# Fitting a helical minibinder to a CENP-V/GFA protein

How does a small helical protein grip a surface where greasy patches lie among charged side chains? This site on a CENP-V/GFA domain-containing protein from Pontibacterium mixes methionine, phenylalanine and valine with arginines, lysines and acids, all spread over helices, strands and loops. Every structure and binding outcome here is a computational estimate, and none has been measured.

Target: MSQHSGRRYCGQCHCGNIKYQFETERVLDARNSRECQCEFCLMHRNLYQSDPDGKLVIDVGDAQQLNAYQFGHKTANFLICRNCGVMPVVTSEIDGQLYAVINVNCLQPRLVLAEGESVVPMVFSDEKVGPRLARRKKNWIADVTLTQNIGL

Starting binder, 75 residues: QRELSPAEEAAEIAAADRNYGRQMVEHLRRERRRRGPRAGLTASEELLLARGRENHADDPEIRALLAEFERELAQ

In silico complex, binder last:
Amino acid sequence: MSQHSGRRYCGQCHCGNIKYQFETERVLDARNSRECQCEFCLMHRNLYQSDPDGKLVIDVGDAQQLNAYQFGHKTANFLICRNCGVMPVVTSEIDGQLYAVINVNCLQPRLVLAEGESVVPMVFSDEKVGPRLARRKKNWIADVTLTQNIGL
Amino acid sequence: QRELSPAEEAAEIAAADRNYGRQMVEHLRRERRRRGPRAGLTASEELLLARGRENHADDPEIRALLAEFERELAQ
Repeated sequence: MSQHSGRRYCGQCHCGNIKYQFETERVLDARNSRECQCEFCLMHRNLYQSDPDGKLVIDVGDAQQLNAYQFGHKTANFLICRNCGVMPVVTSEIDGQLYAVINVNCLQPRLVLAEGESVVPMVFSDEKVGPRLARRKKNWIADVTLTQNIGL
Repeated sequence: QRELSPAEEAAEIAAADRNYGRQMVEHLRRERRRRGPRAGLTASEELLLARGRENHADDPEIRALLAEFERELAQ
């Protein structure tokens, strides 16, 4: 039974080594992007969206060019391409299950944000680990597959 | 420093969830102020509002914020 309202959004880092396909019933709108106000995310100006009922497939063509960067509580992997420096996806493994948000700046085509429109600034600086993981379990994409080519 | 009891941990999780919901409602209010009081919601904003109701149904603070925002929409 096909779902005619389902949508597929594809994105990648600049060189294409890290690619994602995000399936969701939502129409993604640039104005619904969340911008985390922590220092790291502000340095990158990353904009995040997710759908807990959506599905995400992440494909890394050359695993040697993947930097799974961690900081702070080290509960998330910021998947950065070592070749081009772009970060398309953040993942978090919680109780054996993989959760994720996408960086919508990496979508092709990009979402349109008109001059004067704003995104959603989000502040999480006071969260301890437990509440942070609970928030991700509730709000992040919960059906995530990550495939890496390790050159075996 | 002391470990949190299960009740204290649950309270912190609820507070973090409330903070998420509050920030989403504040965003909707800010965008409406920017566009003017007669502007309707976009489809994505209607989705955020509906999700806020569902996700925070048991949180009286968020319910109050949503009710206040909904009254503003009706004007």

Each mutant is compared with the reference, the best design so far. Mutations are always in the binder.

## p.Arg34Glu

The binder's Arg34, in helix 1, only grazes target Gly116 and Glu117. What does reversing its charge do? Predicted binding is about the same, so the starting design remains the reference. Glu34 keeps no steady contact, and binder Ala16 loses touch with target Glu127. Position 34 seems too peripheral for its charge to matter much.

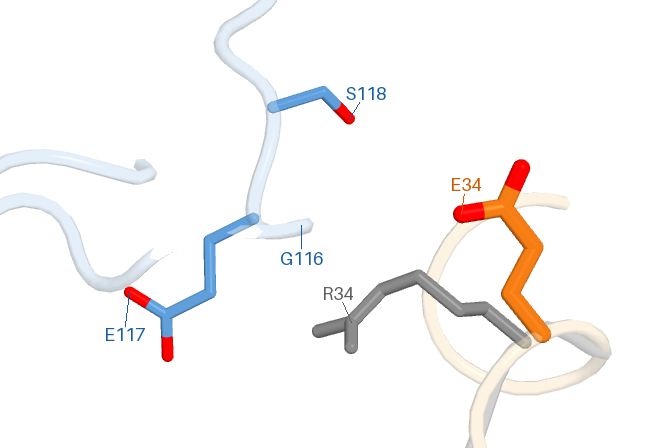
The p.Arg34Glu site with target Gly116, Glu117 and Ser118; close-ups show the old side chain in gray, the new in orange and target residues in blue. Dashes in these pictures mark polar contacts in a single prediction; some don't hold up in repeat predictions, and the text doesn't count them.

## p.Ile13Thr

Ile13, in helix 1, rests against target Pro131 and Ala134. How does a smaller, more polar threonine compare? The mutant is predicted to bind about as tightly, and the reference stands. Thr13 merely brushes both residues, but binder Glu12 now meets Pro131, perhaps compensating.

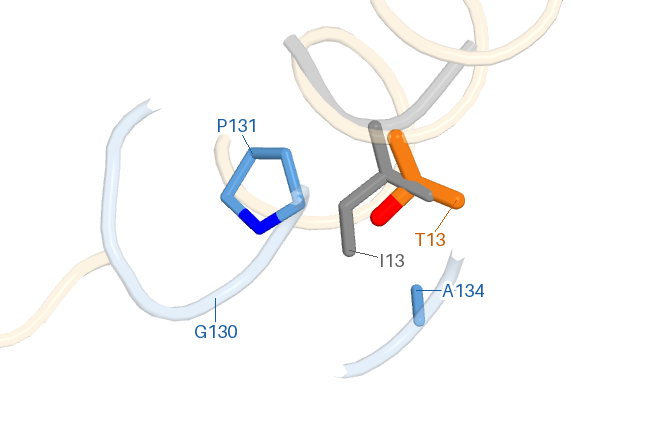
Position 13 in p.Ile13Thr, beside target Gly130, Pro131 and Ala134.

## p.Phe69Leu

Phe69 sits in helix 3, with no steady target contact. What happens when it becomes leucine? This mutant is predicted to bind far more tightly and becomes the reference. Leu69 makes no steady contact either, so the interface does not explain the gain. Leucine may help the binder's own helices fit together.

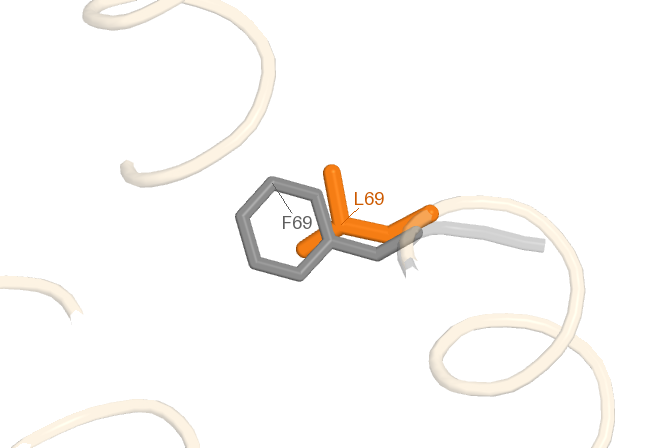
The p.Phe69Leu site, with no target residue near enough to draw.

## p.Leu47Lys/p.Arg51Gln

In helix 2, Leu47 skims target Val27 and Asn32, while Arg51 lies against target Arg26 despite their like charges. What comes of putting lysine at 47 and glutamine at 51? The pair is predicted to bind more weakly and is dropped. Lys47 has no lasting contact, and Gln51 hardly reaches Arg26. Lost packing may outweigh any relief from repulsion, though the mutations cannot be judged separately.

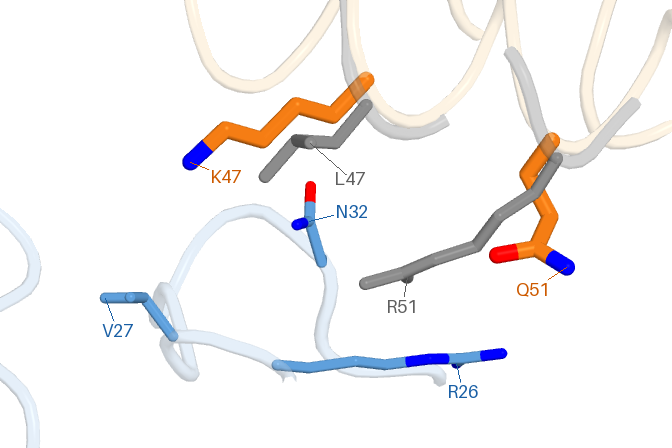
Both positions of p.Leu47Lys/p.Arg51Gln, with target Arg26, Val27 and Asn32.

## p.Ile13Leu/p.Glu45His

Ile13 lies against target Pro131 and Ala134, whereas Glu45, in helix 2, has no steady target partner. How do leucine and histidine fare in their places? Far more weakly is how this mutant is predicted to bind, and it is discarded. It has no reliable placement on the target, so contacts offer no explanation. Threonine was tolerated at 13, but that does not tell us which mutation is responsible here.

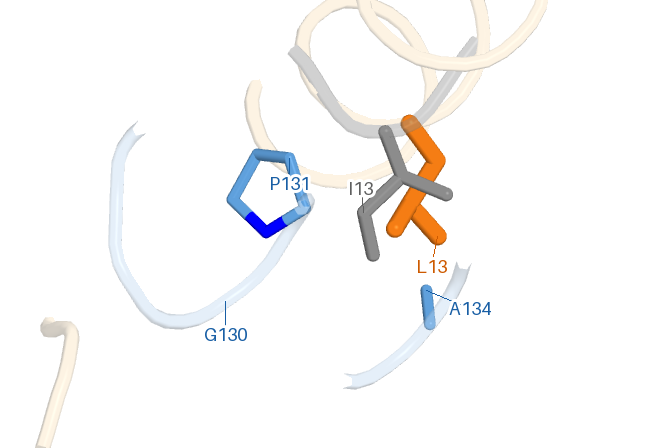
The p.Ile13Leu mutation beside target Gly130, Pro131 and Ala134.

## p.Leu48Arg

Leu48, in helix 2, leans on target Asn32. What would arginine do here? The mutant is predicted to bind far more weakly, with no dependable docked arrangement, so leucine stays. A long, positive side chain may be hard to accommodate near the target's Arg31.

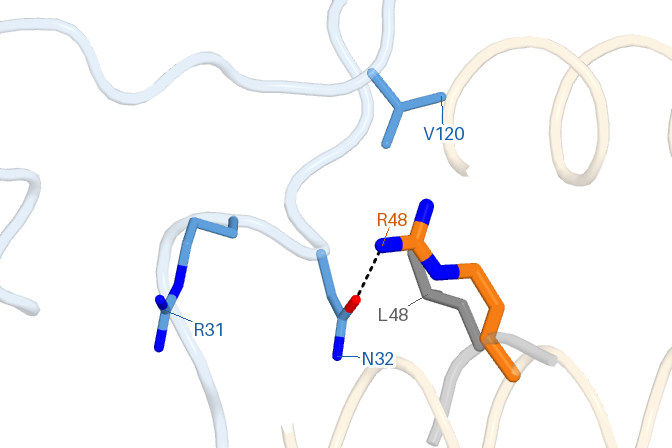
Position 48 in p.Leu48Arg, with target Arg31, Asn32 and Val120.

## p.His27Trp/p.Asn55Ala

His27, in helix 1, touches target Val120. Asn55, in helix 2, lies along target Lys138 and hydrogen-bonds to it through the binder's backbone. What follows from enlarging the first to tryptophan and trimming the second to alanine? The combination is predicted to bind more weakly and is set aside.

Trp27 spreads over target Val119, Val120 and Pro121 and hydrogen-bonds to the Val119 backbone. Ala55 keeps only the backbone bond, and binder Met24 loses target Met122. The large ring may gain contacts at a neighbor's expense, although either mutation could account for the result.

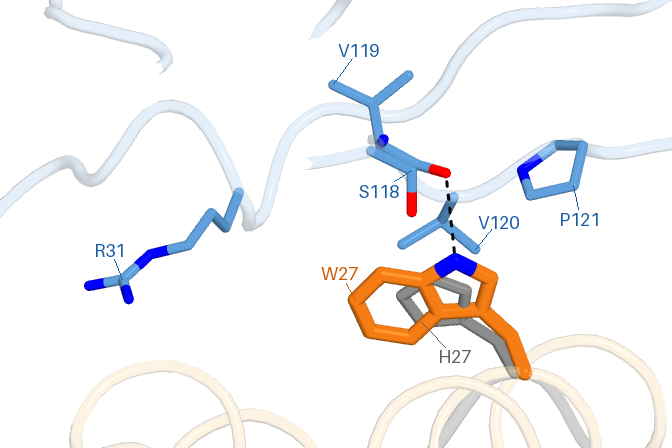
The p.His27Trp mutation with target Arg31, Ser118, Val119, Val120 and Pro121.

## p.Glu31Lys

The binder's Glu31, in helix 1, hydrogen-bonds to target Ser118. What if it becomes lysine? Now the binder is predicted to bind far more weakly, and its position on the target is uncertain. Glutamate is kept. Lysine cannot accept a hydrogen bond as a carboxylate does, and the target's nearby Arg31 probably repels it.

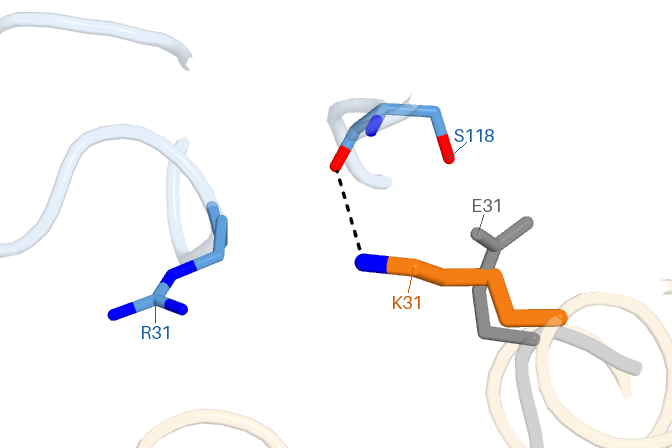
The p.Glu31Lys site, with target Arg31 and Ser118.

## p.Ala16Pro/p.Arg51Gln

Ala16, within helix 1, touches target Glu127, and Arg51 lies against target Arg26. How do proline at 16 and glutamine at 51 perform together? This pair is predicted to bind far more weakly, yields no trustworthy complex and is left behind. Proline lacks the amide hydrogen that a helix needs, making it a plausible cause. Gln51, however, also appeared in an earlier setback and may contribute.

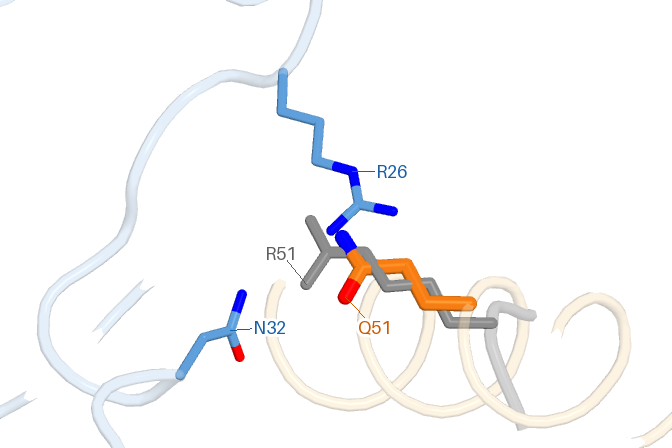
The p.Arg51Gln mutation near target Arg26 and Asn32.

## p.Tyr20Asn

Tyr20, in helix 1, nestles among target Arg34, Met122, Phe124, Arg135 and Asn139, and hydrogen-bonds to that Arg34. What does asparagine make of this pocket? With it, the design is predicted to bind far more weakly and no longer docks convincingly, so tyrosine remains. A short amide probably cannot both fill the space and reach the hydrogen-bond partner.

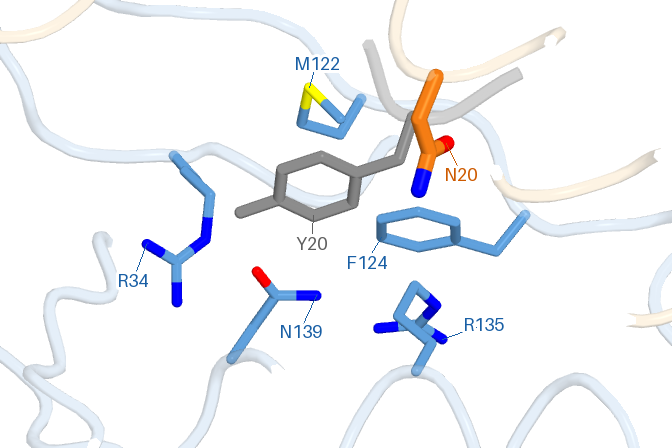
The p.Tyr20Asn mutant laid onto the reference's pose, with target Arg34, Met122, Phe124, Arg135 and Asn139.

## p.Asn55Ser

Asn55 meets target Lys138 through packing and a backbone hydrogen bond. How does serine compare? The mutant is predicted to bind more tightly and takes over as the reference. Ser55 gives up the packing but keeps the backbone bond and adds a side-chain hydrogen bond to Lys138. Its compact hydroxyl may suit the lysine better than the amide does.

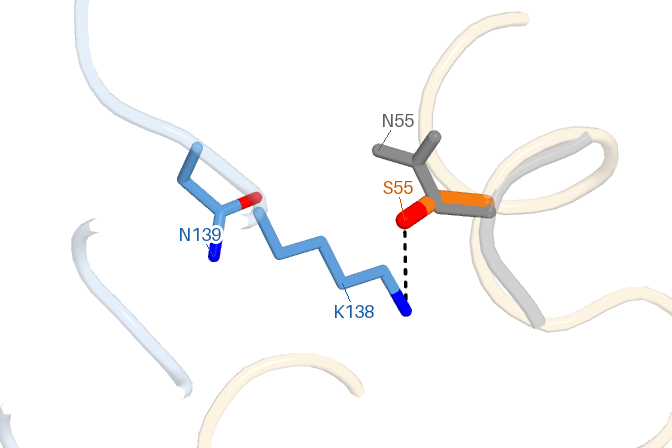
Position 55 in p.Asn55Ser, beside target Lys138 and Asn139.

## p.Ser44Ala/p.Gly52Val

In helix 2, Ser44 contacts target Asp29 and Arg31, hydrogen-bonding to the latter, while Gly52 has no steady target contact. What do alanine and valine bring? Together they are predicted to bind more tightly, and both are carried forward.

Ala44 still touches both residues, and its backbone now hydrogen-bonds to target Asn32. Val52 makes no steady contact. Binder Met24 gains target Arg34, while Leu48 loses Asn32 and Ser55 loses its side-chain bond, which is thus apparently dispensable. Replacing glycine may stiffen the helix, or alanine may seat it better, but neither mutation is tested alone.

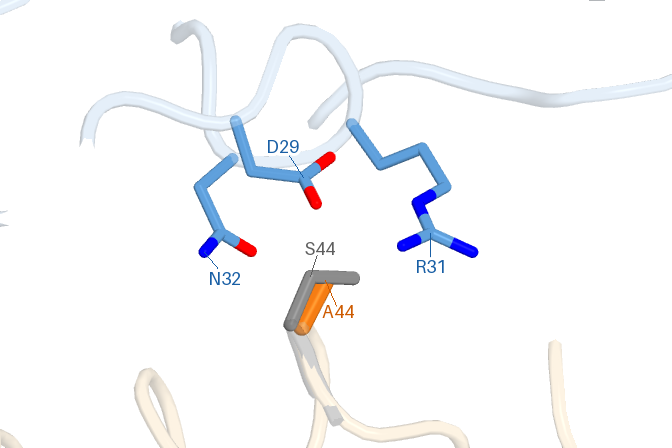
The p.Ser44Ala mutation with target Asp29, Arg31 and Asn32.

## p.Leu47Glu

Leu47 now only brushes target Asn32. What difference does a negative charge make? Predicted binding hardly changes, and the reference keeps leucine. Glu47 grazes target Arg26 and Asn32 without forming a salt bridge, suggesting that it is too loosely engaged to profit from the opposite charge.

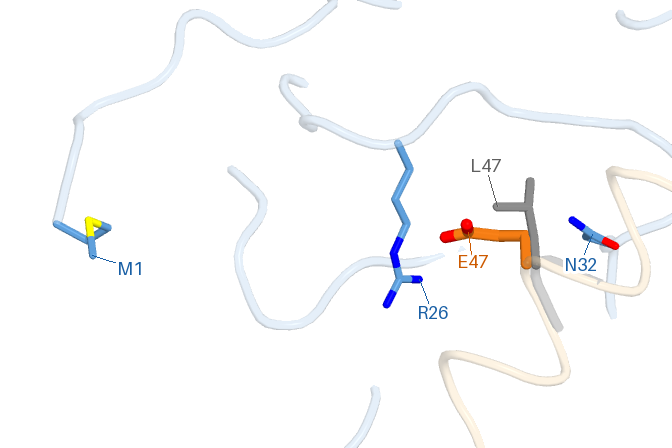
The p.Leu47Glu site, with target Met1, Arg26 and Asn32.

## p.Tyr20Gln

Tyr20 still hydrogen-bonds to target Arg34 and fits against Met122, Phe124, Arg135 and Asn139. How does glutamine, one carbon longer than asparagine, fare? The mutant is predicted to bind more weakly and is not retained. Gln20 reaches Met122, Phe124 and Arg135 but misses Arg34 and Asn139, and binder Met24 also loses target Arg34. Both amides seem to lack the breadth and reach of tyrosine.

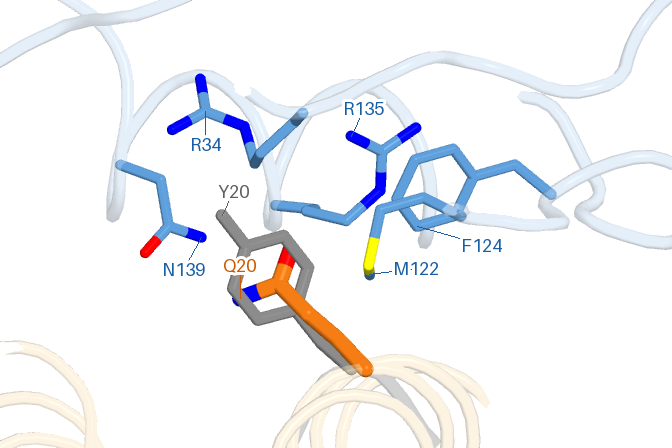
Position 20 in p.Tyr20Gln, among target Arg34, Met122, Phe124, Arg135 and Asn139.

## p.Met24Phe

Met24, in helix 1, lies on target Arg34 and Met122. What does an aromatic ring do there? The two designs are predicted to bind about equally, so methionine stays. Phe24 keeps both contacts and adds target Val120. Binder His27 gains target Pro121, and Ser55 regains its side-chain bond to Lys138. Either hydrophobic residue seems adequate, and the extra contacts bring no evident benefit.

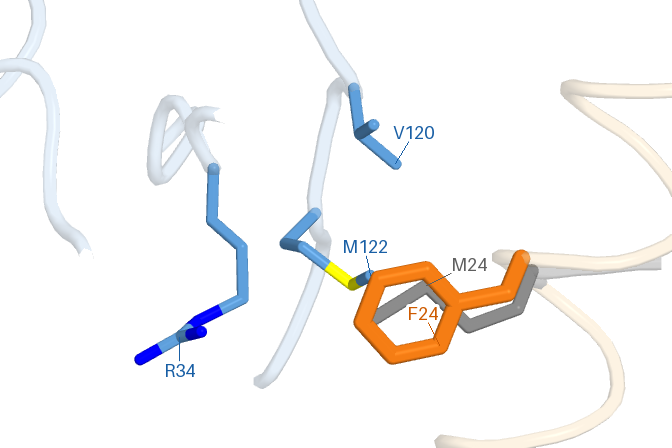
The p.Met24Phe site, with target Arg34, Val120 and Met122.

## p.Ala44Arg

Ala44 sits against target Asp29 and Arg31, with its backbone bonded to Asn32. What happens with arginine in its place? This mutant is predicted to bind far more weakly, and alanine is kept.

Arg44 touches target Val27 and forms a salt bridge with Asp29, but it loses the Asn32 bond and brings its charge close to Arg31. Binder Ala16 and Asn19 regain contacts with target Glu127 and Val123, respectively. Bulk and repulsion probably outweigh these gains at a spot that accommodates serine or alanine.

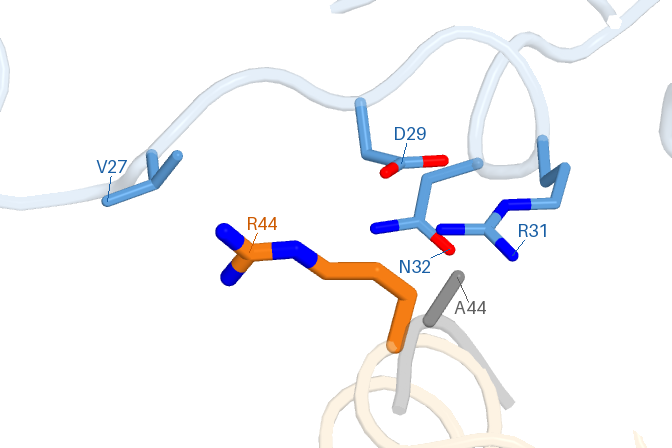
Position 44 in p.Ala44Arg, with target Val27, Asp29, Arg31 and Asn32.

## The resulting design

The best design carries p.Ser44Ala/p.Gly52Val/p.Asn55Ser/p.Phe69Leu. It is predicted to bind far more tightly than the starting binder, with a confidently modelled interface.

Final binder: QRELSPAEEAAEIAAADRNYGRQMVEHLRRERRRRGPRAGLTAAEELLLARVRESHADDPEIRALLAELERELAQ

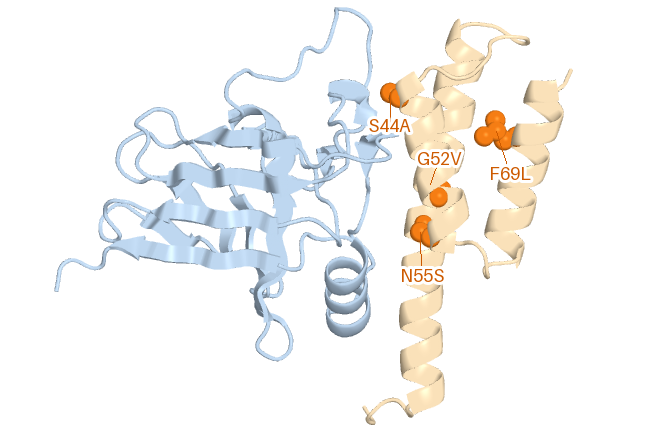
The whole final complex, with the target pale blue, the binder pale orange and side chains that differ from the start as orange spheres.

## What this target wants

The predictions favor a helix 1 anchored by Tyr20, whose ring fills the pocket around target Met122 and Phe124 and whose hydroxyl reaches target Arg34. They also favor a hydrophobic residue at binder position 24 and glutamate at 31, facing target Ser118. Binder Glu12 and Asp17 pair with target Lys128 and Lys138, and binder Gln23 bonds to the target's Val123 backbone, though these three are never varied.

Helix 2 does best with small residues at 44 and 55, each hydrogen-bonding through its backbone. Away from the interface, the predictions favor leucine at 69, while valine at 52 is supported only together with Ala44.

The clearest things to avoid are amide side chains at binder position 20 and positive charges at 31, 44 or 48, all three near the target's Arg31. Proline within helix 1 is also suspect.